# Antibody Fv variants against a seed plant dihydroorotate dehydrogenase

The binder covers a surface of dihydroorotate dehydrogenase where a short helix exposes an aspartate, a lysine and two threonines. Loop phenylalanines flank the helix on one side, and a patch of histidines and hydrophobic residues lies on the other.

Target sequence: MDETLEYVYRISTAKEWDELQKNGSTFGGDLDKTTGCFHLSKLDQVKATLENFFRGREDLYLLQIDTKKLGDGLVYESVDDTNFFPHFYGPSRSFSPLPLDAVSKAEKLSLLEGQLSCSLLK

Starting Fv: VH: QVQLVQSGAEVKKPGASVKVSCKASGYSLNVFLIHWVRQAPGQGLEWMGRIDLEDGETKYAPRLQDRVTMTRDTSTSTVYMELSSLRSEDTAVYYCARLRPPYPDYWGQGTTVTVSS VL: DVVMTQSPLSLPVTLGQPASISCKSSQSLFDYEGYVFLNWFQQRPGQSPRRLIYEVSKRASGVPDRFSGSGSGTDFTLKISRVEAEDVGVYYCMQIFHLPRTFGQGTRLEIK

This is the structural model for those sequences.
């Protein structure tokens, strides 16, 4: 990894965001727990992901995650060697919770001209 | 490593409830989801739902959601599946399972529930 | 609910010969990263199920290399390159992407 993005993003449910704030960390949702890593997005992956997989949802937040707070646990992985997605792991690729102190901004996603958006996506 | 031990066989009458236990041991910190799957005699597998051991959150198959309740007791690492308003078609073997790649999957030994009039 | 359709439902095979089982999903199983969350399970007579394959083509620990999986989004195949006597049982595909999680109807493999 010769270049690290300043931020990565989490498309989070309101329930997950509430629990993260209450507990100081979260193990995420079913996908994360099933795969054993935290699934995140690059900024340029967020709009397409929302449009294709989260249409009509009214319970979502976009969390801006400071990559420096994730350290060496952040890796970029791809299923098809073309699209690389940020994944967060603990030591020795263990499953570690996402810490609240890595979240620099959190914004509720709302419909703008039929598409989910917030100021982080503008 | 991980072991899932279920409670013993049950015989119930229609309209009753049954509560099956599943005791987990081993690496519970790395697996938070326990699934319940049943199999009627001579039939295939049916996913009933799952419980998250971290916070007790449940998700149920829609056709069972009005009759199934899954709970956990974190102090004993035990989950429970309760099915109410039993019918003859609920006669099945009930399995609990931990299904988290790349780790080996673990299934309980199965609990036979027989609903007879 | 996502319907998983297996074919054939009954599969008699001569020992040592290949076997192939098809599974079709009524909806795409691609997640937004391109992972495909499809599993294959084997259930031997009188036993609990066991996972053979996860993520379409990855063999679970301890599964012989004569088992292989392939497919994409909606069409999946489990192959056994050389059937052995211990392979008798029922095989299920399962999708774990959509709720509720759903299994195929099962394919009963028998030695003829």
């Amino acid at each position: 990894m010769d270049e690290t993005l300043e931020y990565v993003y989490r498309i989070s449910t309101a329930k997950e965001w509430d629990e993260l704030q209450k507990n100081g960390s979260t193990f995420g949702g079913d996908l994360d727990k099933t795969t054993g890593c935290f699934h995140l997005s690059k900024l340029d992956q967020v709009k397409a992901t929302l449009e294709n997989f989260f249409r009509g949802r009214e319970d979502l937040y976009l969390l801006q995650i400071d990559t420096k707070k994730l350290g060496d646990g952040l890796v970029y992985e791809s299923v098809d060697d073309t699209n690389f997605f940020p994944h967060f792991y603990g030591p020795s690729r263990s499953f570690s919770p996402l810490p609240l102190d890595a979240v620099s901004k959190a914004e509720k996603l709302s419909l703008l001209e039929g598409q989910l958006s917030c100021s982080l996506l503008k | 490593q991980v072991q899932l031990v279920q409670s013993g066989a049950e015989v119930k009458k229609p309209g009753a409830s049954v509560k099956v236990s599943c005791k987990a041991s081993g690496y519970s910190l790395n697996v938070f989801l326990i699934h319940w799957v049943r199999q009627a005699p001579g039939q295939g597998l049916e996913w009933m739902g799952r419980i998250d051991l971290e916070d007790g959150e449940t998700k149920y198959a829609p056709r069972l959601q009005d009759r199934v309740t899954m709970t956990r007791d974190t102090s004993t690492s035990t989950v429970y599946m309760e099915l109410s308003s039993l019918r003859s078609e609920d006669t099945a073997v009930y399995y609990c399972a931990r299904l988290r790649p790349p780790y080996p999957d673990y299934w309980g030994q199965g609990t036979t529930v027989t609903v007879s009039s | 609910d996502v319907v998983m359709t297996q074919s054939p439902l009954s599969l008699p095979v001569t020992l040592g010969q290949p076997a192939s089982i098809s599974c079709k999903s009524s909806q795409s199983l691609f997640d937004y990263e391109g992972y495909v969350f499809l599993n294959w399970f084997q259930q031997r007579p009188g036993q609990s199920p066991r996972r053979l394959i996860y993520e379409v083509s990855k063999r679970a620990s301890g599964v012989p290399d004569r088992f292989s999986g392939s497919g994409s989004g909606t069409d999946f195949t489990l192959k056994i390159s050389r059937v052995e006597a211990e392979d008798v049982g029922v095989y299920y595909c399962m999708q774990i992407f959509h709720l509720p999680r759903t299994f195929g109807q099962g394919t009963r493999l028998e030695i003829k």

Binder residues carry H: for the heavy chain or L: for the light chain, and unprefixed residues belong to the target. Numbering runs sequentially along each chain rather than following an antibody scheme. Each mutant is compared with the template, meaning the best design so far. However plausible they look, all structures and binding effects here are computed, not measured.

## 1. L:E33R

Predicted binding after L:E33R is worse than that of the template. In CDR-L1, the glutamate hydrogen bonds to H39 and H87 and lies against F85. Arginine keeps the F85 contact but trades the paired histidine bonds for a backbone hydrogen bond with H87. A compact hydrogen bond acceptor probably suits these histidines better than a long cation.

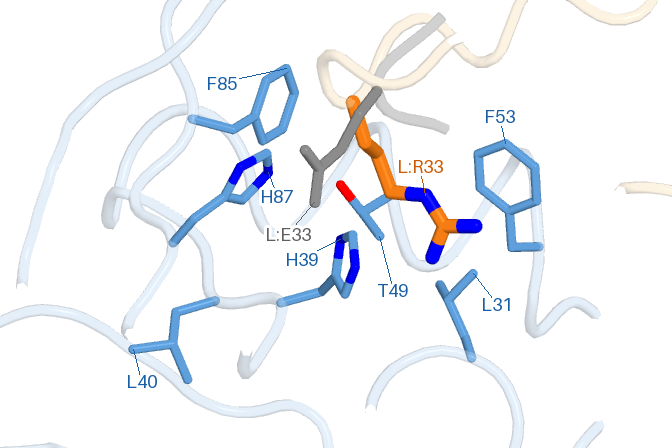
L:E33R near H39, F85 and H87, with the old side chain gray, the new one orange and target residues blue. Each close-up shows one of several predicted models, with close polar atoms joined by dashes; a bond that most other predictions lack is treated as absent in the text.

## 2. L:Y35D

Our calculations indicate that L:Y35D strongly disfavors complex formation. The CDR-L1 tyrosine rests on V79 and H87, whereas the mutant cannot be placed reliably on the target. Aspartate is likely too short and polar to replace the ring.

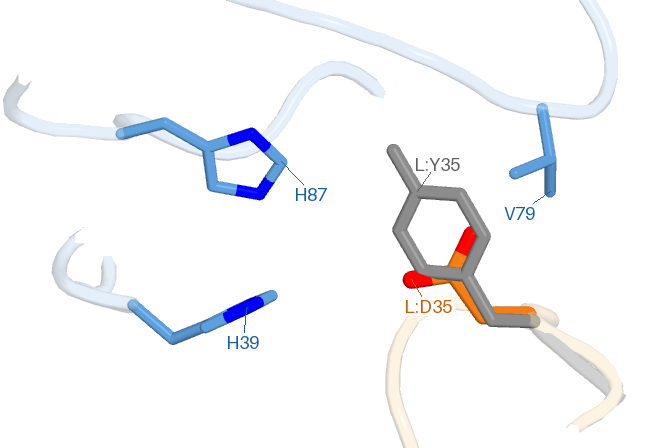
L:Y35D beside H39, V79 and H87.

## 3. L:F97M

The modelled effect of L:F97M on binding is neutral, and the template stays. Neither side chain makes a lasting target contact from this CDR-L3 position, which may explain the tolerance. The salt bridge from L:R101 to D30 disappears without evident cost.

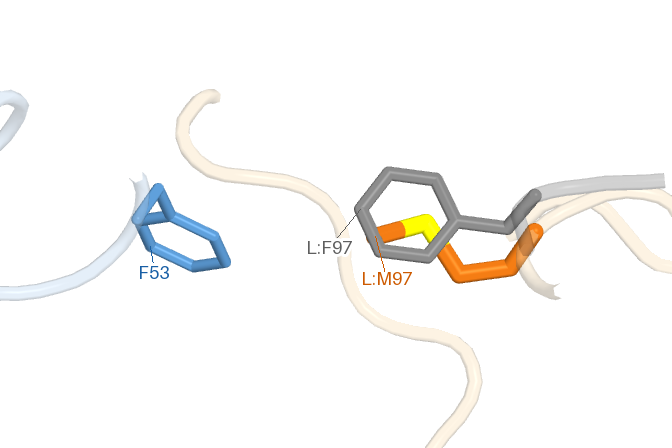
L:F97M with target residue F53.

## 4. H:L33I/L:E33R

Binding after H:L33I/L:E33R is predicted to be far worse than the template's. H:L33 in CDR-H1 normally lies against D30 and K33 while L:E33 engages the histidines, but the mutant has no dependable binding geometry. Since L:E33R alone costs less, the β-branched isoleucine seems to add to the damage.

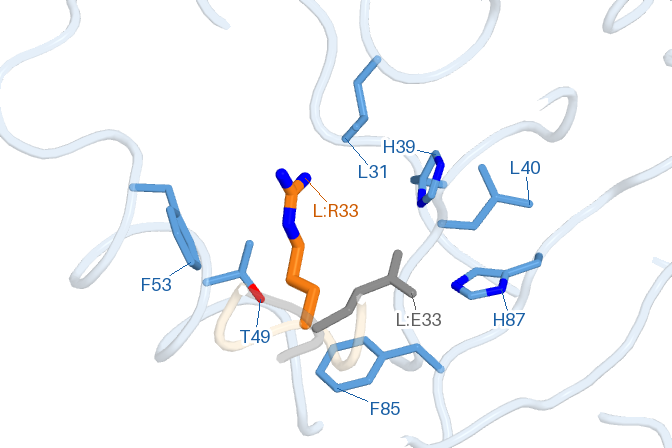
The L:E33R replacement among H39, F53, F85 and H87.

## 5. H:L33N

The calculations indicate that H:L33N disfavors complex formation. Asparagine only grazes D30 and K33, where leucine sits snugly, and L:R101 exchanges its D30 salt bridge for a hydrogen bond to T34. Despite its charges, this helix apparently rewards nonpolar packing, perhaps along the lysine's hydrocarbon stem.

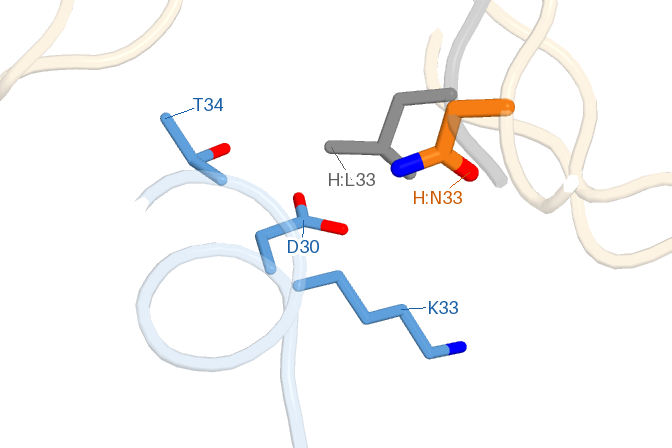
H:L33N next to D30, K33 and T34.

## 6. L:F30I/L:G34W

The expected effect of L:F30I/L:G34W is a reduction in binding. In CDR-L1, isoleucine loses the phenylalanine's faint contact with F53. Glycine just brushes V79, and the much larger tryptophan merely skims V79, D80 and N83. L:Y35 gains histidine contacts, but L:Y32 stops packing against F85 and L:E33 against H87, suggesting an unhelpful shift of the loop.

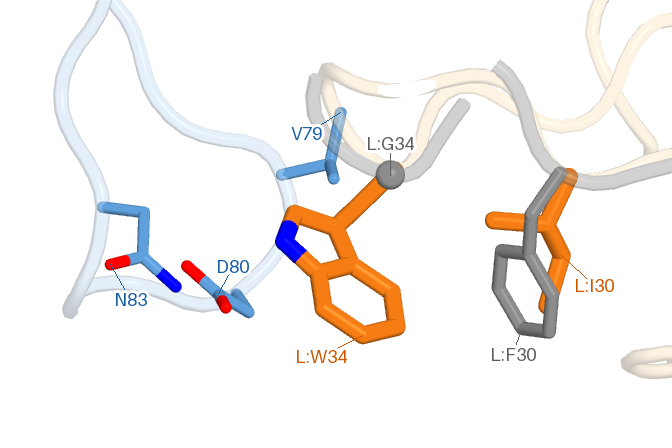
L:F30I/L:G34W with V79, D80 and N83.

## 7. H:R100L/L:I96N

Predicted binding after H:R100L/L:I96N is better than that of the template, and this mutant takes its place. In CDR-H3, leucine settles against K33 and G36, which arginine only brushes. Nearby, H:P101 gains contact with T35 and H:Y103 hydrogen bonds to the F95 backbone. In CDR-L3, L:N96 is as marginally in touch with T34 as the isoleucine. A closer CDR-H3 fit could explain the gain, but neither replacement is tested alone.

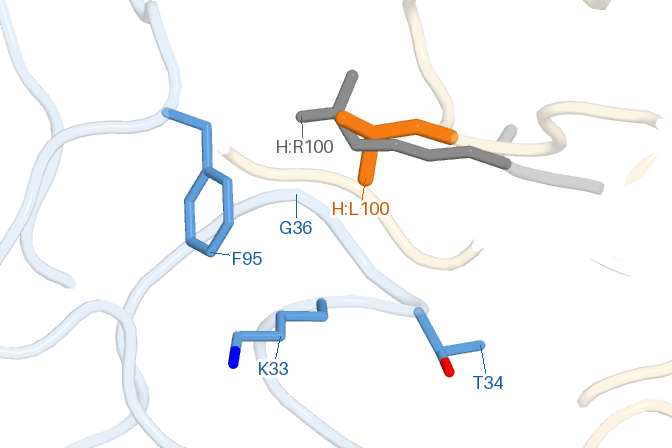
H:R100L among K33, T34, G36 and F95.

## 8. H:Y103M/L:Y35E

By our calculations, H:Y103M/L:Y35E strongly disfavors the complex, and no reliable pose emerges. Methionine lacks the hydroxyl that H:Y103 can offer the F95 backbone, and glutamate removes the ring covering V79 and H87. As with L:Y35D, an acid seems a poor substitute for that ring, though both changes may contribute.

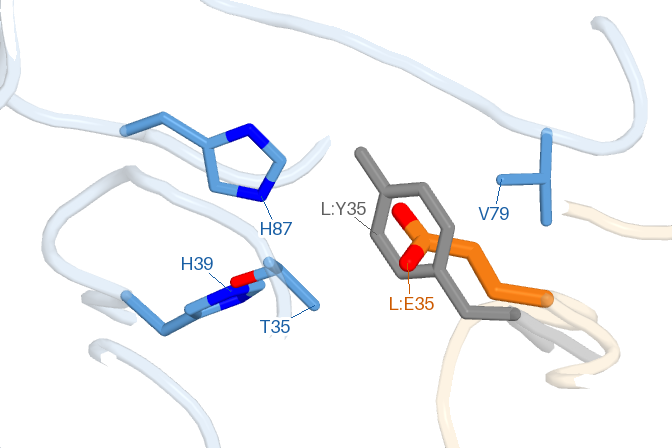
L:Y35E laid onto the earlier design's pose, near H39, V79 and H87.

## 9. H:F32R

The computed effect of H:F32R on binding is an improvement, making this mutant the template. The CDR-H1 phenylalanine, though engaged in the starting design, has no stable contact in the outgoing template. Arginine hydrogen bonds to the F27 backbone and lies against F95, plausibly using both its polar tip and its long stem. It also approaches the like charge of K33, which may be offset as H:D55 takes over a salt bridge to that lysine from H:E54.

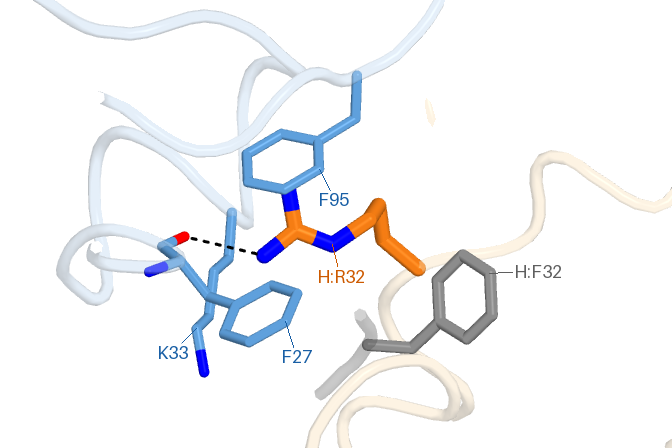
H:F32R beside F27, K33 and F95.

## 10. H:D52P/L:G34E

Binding after H:D52P/L:G34E is expected to be far worse than the template's, and the complex cannot be modelled with confidence. Proline removes a CDR-H2 carboxylate that pairs with K33 and may distort the loop. Glutamate adds bulk and charge where glycine sits at the edge of V79. Either could be responsible.

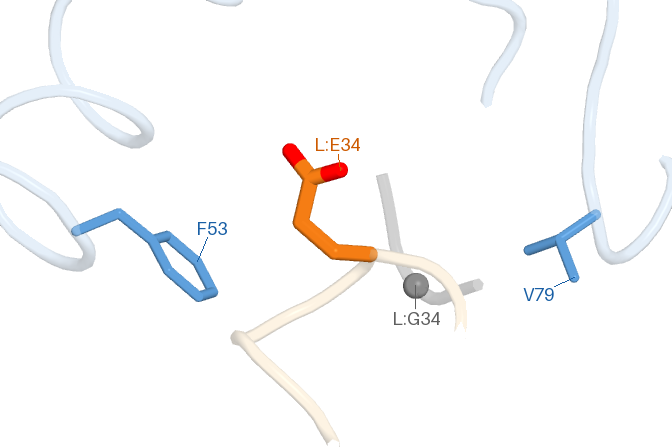
L:G34E laid onto the earlier design's pose, with F53 and V79.

## 11. H:L100R/L:D31N

Our calculations indicate that H:L100R/L:D31N favors complex formation, so both replacements enter the template. The restored arginine contacts T35 and G36, where leucine now holds only T35. In CDR-L1, the aspartate's packing against target L31 gives way to glancing contacts with L31, H39 and F53. H:N30 gains a hydrogen bond to the S94 backbone, while H:R32 closes on F27 and L:Y35 on H87.

Removing a charge beside hydrophobic residues may help, although the pairing prevents assigning credit. Predicted gains accompany both directions of the swap at H:100, so neither residue is clearly preferred there.

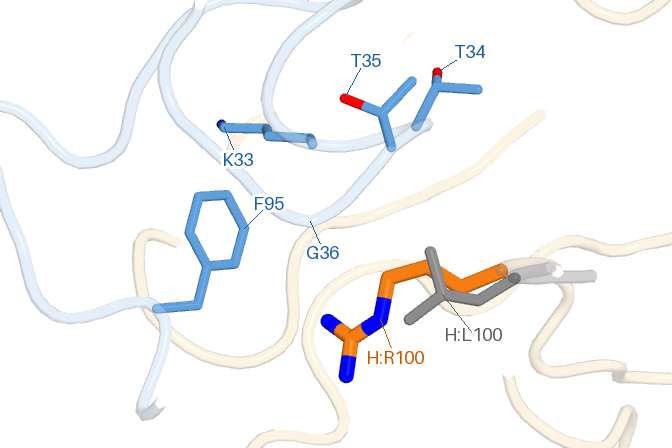
H:L100R near K33, T35, G36 and F95.

## 12. H:R32L/H:L33F

The predicted effect of H:R32L/H:L33F is a large reduction in binding. H:L32 touches K33 and F95 but loses arginine's hydrogen bond to F27, and the bond from H:N30 to S94 also goes. H:F33 contacts K33 just as leucine does. Hydrophobic contact apparently cannot replace these backbone bonds, and the larger ring may also crowd the loop.

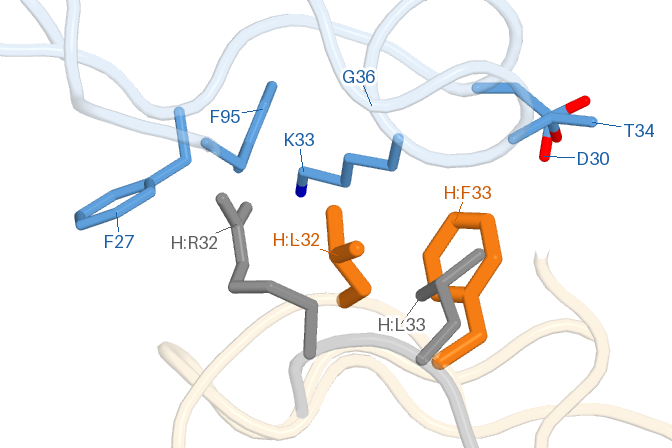
H:R32L/H:L33F with F27, D30, K33 and F95.

## 13. H:N30Y/L:F30I

Modelled binding after H:N30Y/L:F30I is far worse than that of the template. Neither new side chain holds the target, so the CDR-H1 hydrogen bond to S94 and the CDR-L1 ring contact with F53 both vanish. H:R32 also loses its bond to F27, suggesting that the two CDR-H1 backbone contacts support each other.

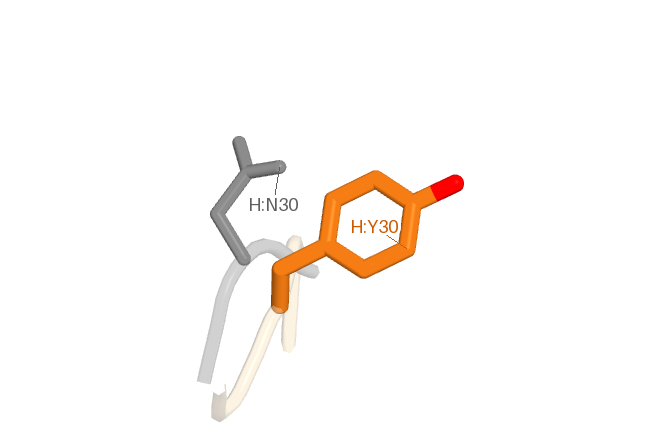
H:N30Y, with the old binder laid onto the new pose and no target residue close enough to draw.

## 14. L:F97L/L:L99K

The calculations show L:F97L/L:L99K strongly disfavoring the complex, with no trustworthy placement of the binder. In the template's CDR-L3, L:L99 rests against D30, which L:F97 scarcely reaches. The earlier tolerance of L:F97M casts suspicion on the lysine, despite its seemingly complementary charge, but the contacts do not settle the cause.

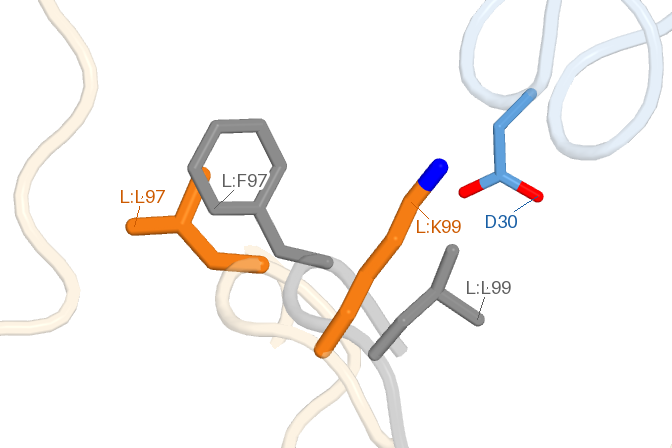
L:F97L/L:L99K laid onto the earlier design's pose beside D30.

## 15. H:R32I/L:N96H

Judged against the template, the computed effect of H:R32I/L:N96H is reduced binding. Isoleucine meets K33 and F95, but the hydrogen bonds to F27 and S94 are again lost. Histidine fits more closely against T34 than asparagine, and H:R100 trades its T35 contact for bonds to the G36 and R93 backbones. These gains seem insufficient to offset the CDR-H1 losses.

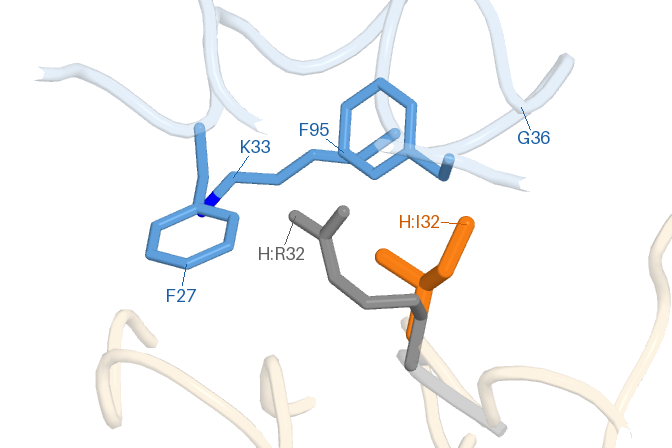
H:R32I among F27, K33, G36 and F95.

## 16. H:R50F/L:F37S

Binding after H:R50F/L:F37S is predicted to be far worse than the template's. In CDR-H2, phenylalanine gives up arginine's salt bridge and hardly reaches D30. In CDR-L1, serine loses the ring's contacts with target L31 and T35. Both chains thus loosen their hold on the helix, which probably explains the size of the loss.

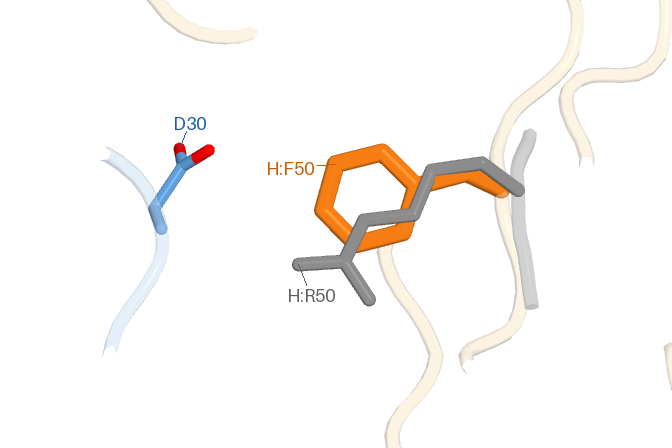
H:R50F beside D30.

## The best design and what the target wants

Mutant 11 is the best overall, with predicted binding far better than the start's and a confidently modelled interface. Its net replacements are H:F32R/L:D31N/L:I96N.

Final Fv: VH: QVQLVQSGAEVKKPGASVKVSCKASGYSLNVRLIHWVRQAPGQGLEWMGRIDLEDGETKYAPRLQDRVTMTRDTSTSTVYMELSSLRSEDTAVYYCARLRPPYPDYWGQGTTVTVSS VL: DVVMTQSPLSLPVTLGQPASISCKSSQSLFNYEGYVFLNWFQQRPGQSPRRLIYEVSKRASGVPDRFSGSGSGTDFTLKISRVEAEDVGVYYCMQNFHLPRTFGQGTRLEIK

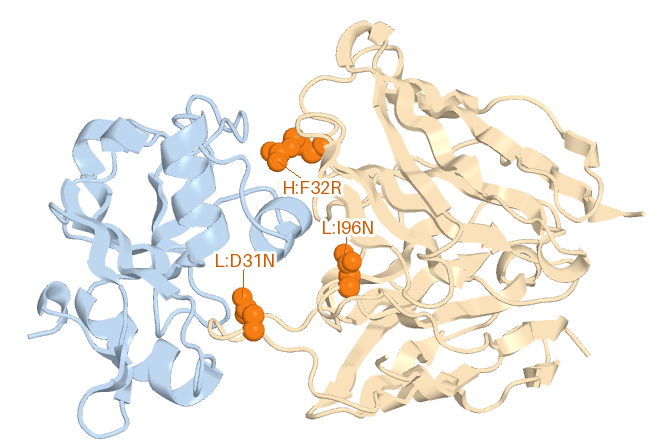
The final complex, with the target pale blue, the binder pale orange and side chains that differ from the start as orange spheres.

Around the helix, the predictions favor complementary charges supported by packing. H:R50 and L:R101 pair with D30, while H:D52, H:D55 and H:E57 surround K33. Leucines at H:33 and L:99 and the ring of L:F37 supply nonpolar contact, and H:R100 covers T35 and G36.

At the neighboring loops, they favor side chains that hydrogen bond to the target backbone: H:R32 to F27 and H:N30 to S94. H:F32R is the only predicted gain isolated to one replacement. On the histidine patch, they favor an acceptor at L:E33 for H39 and H87, framed by the aromatic L:F30, L:Y32 and L:Y35. The neutral amides L:N31 and L:N96 accompany gains, though only in paired changes.

The predictions argue most directly against arginine at L:33, an acid at L:35 and a small polar residue at H:33. With less certainty, because the evidence comes from double mutants, they also discourage aliphatic residues at H:32, bulk at L:34, lysine at L:99, and removing the salt bridges of H:R50 or H:D52.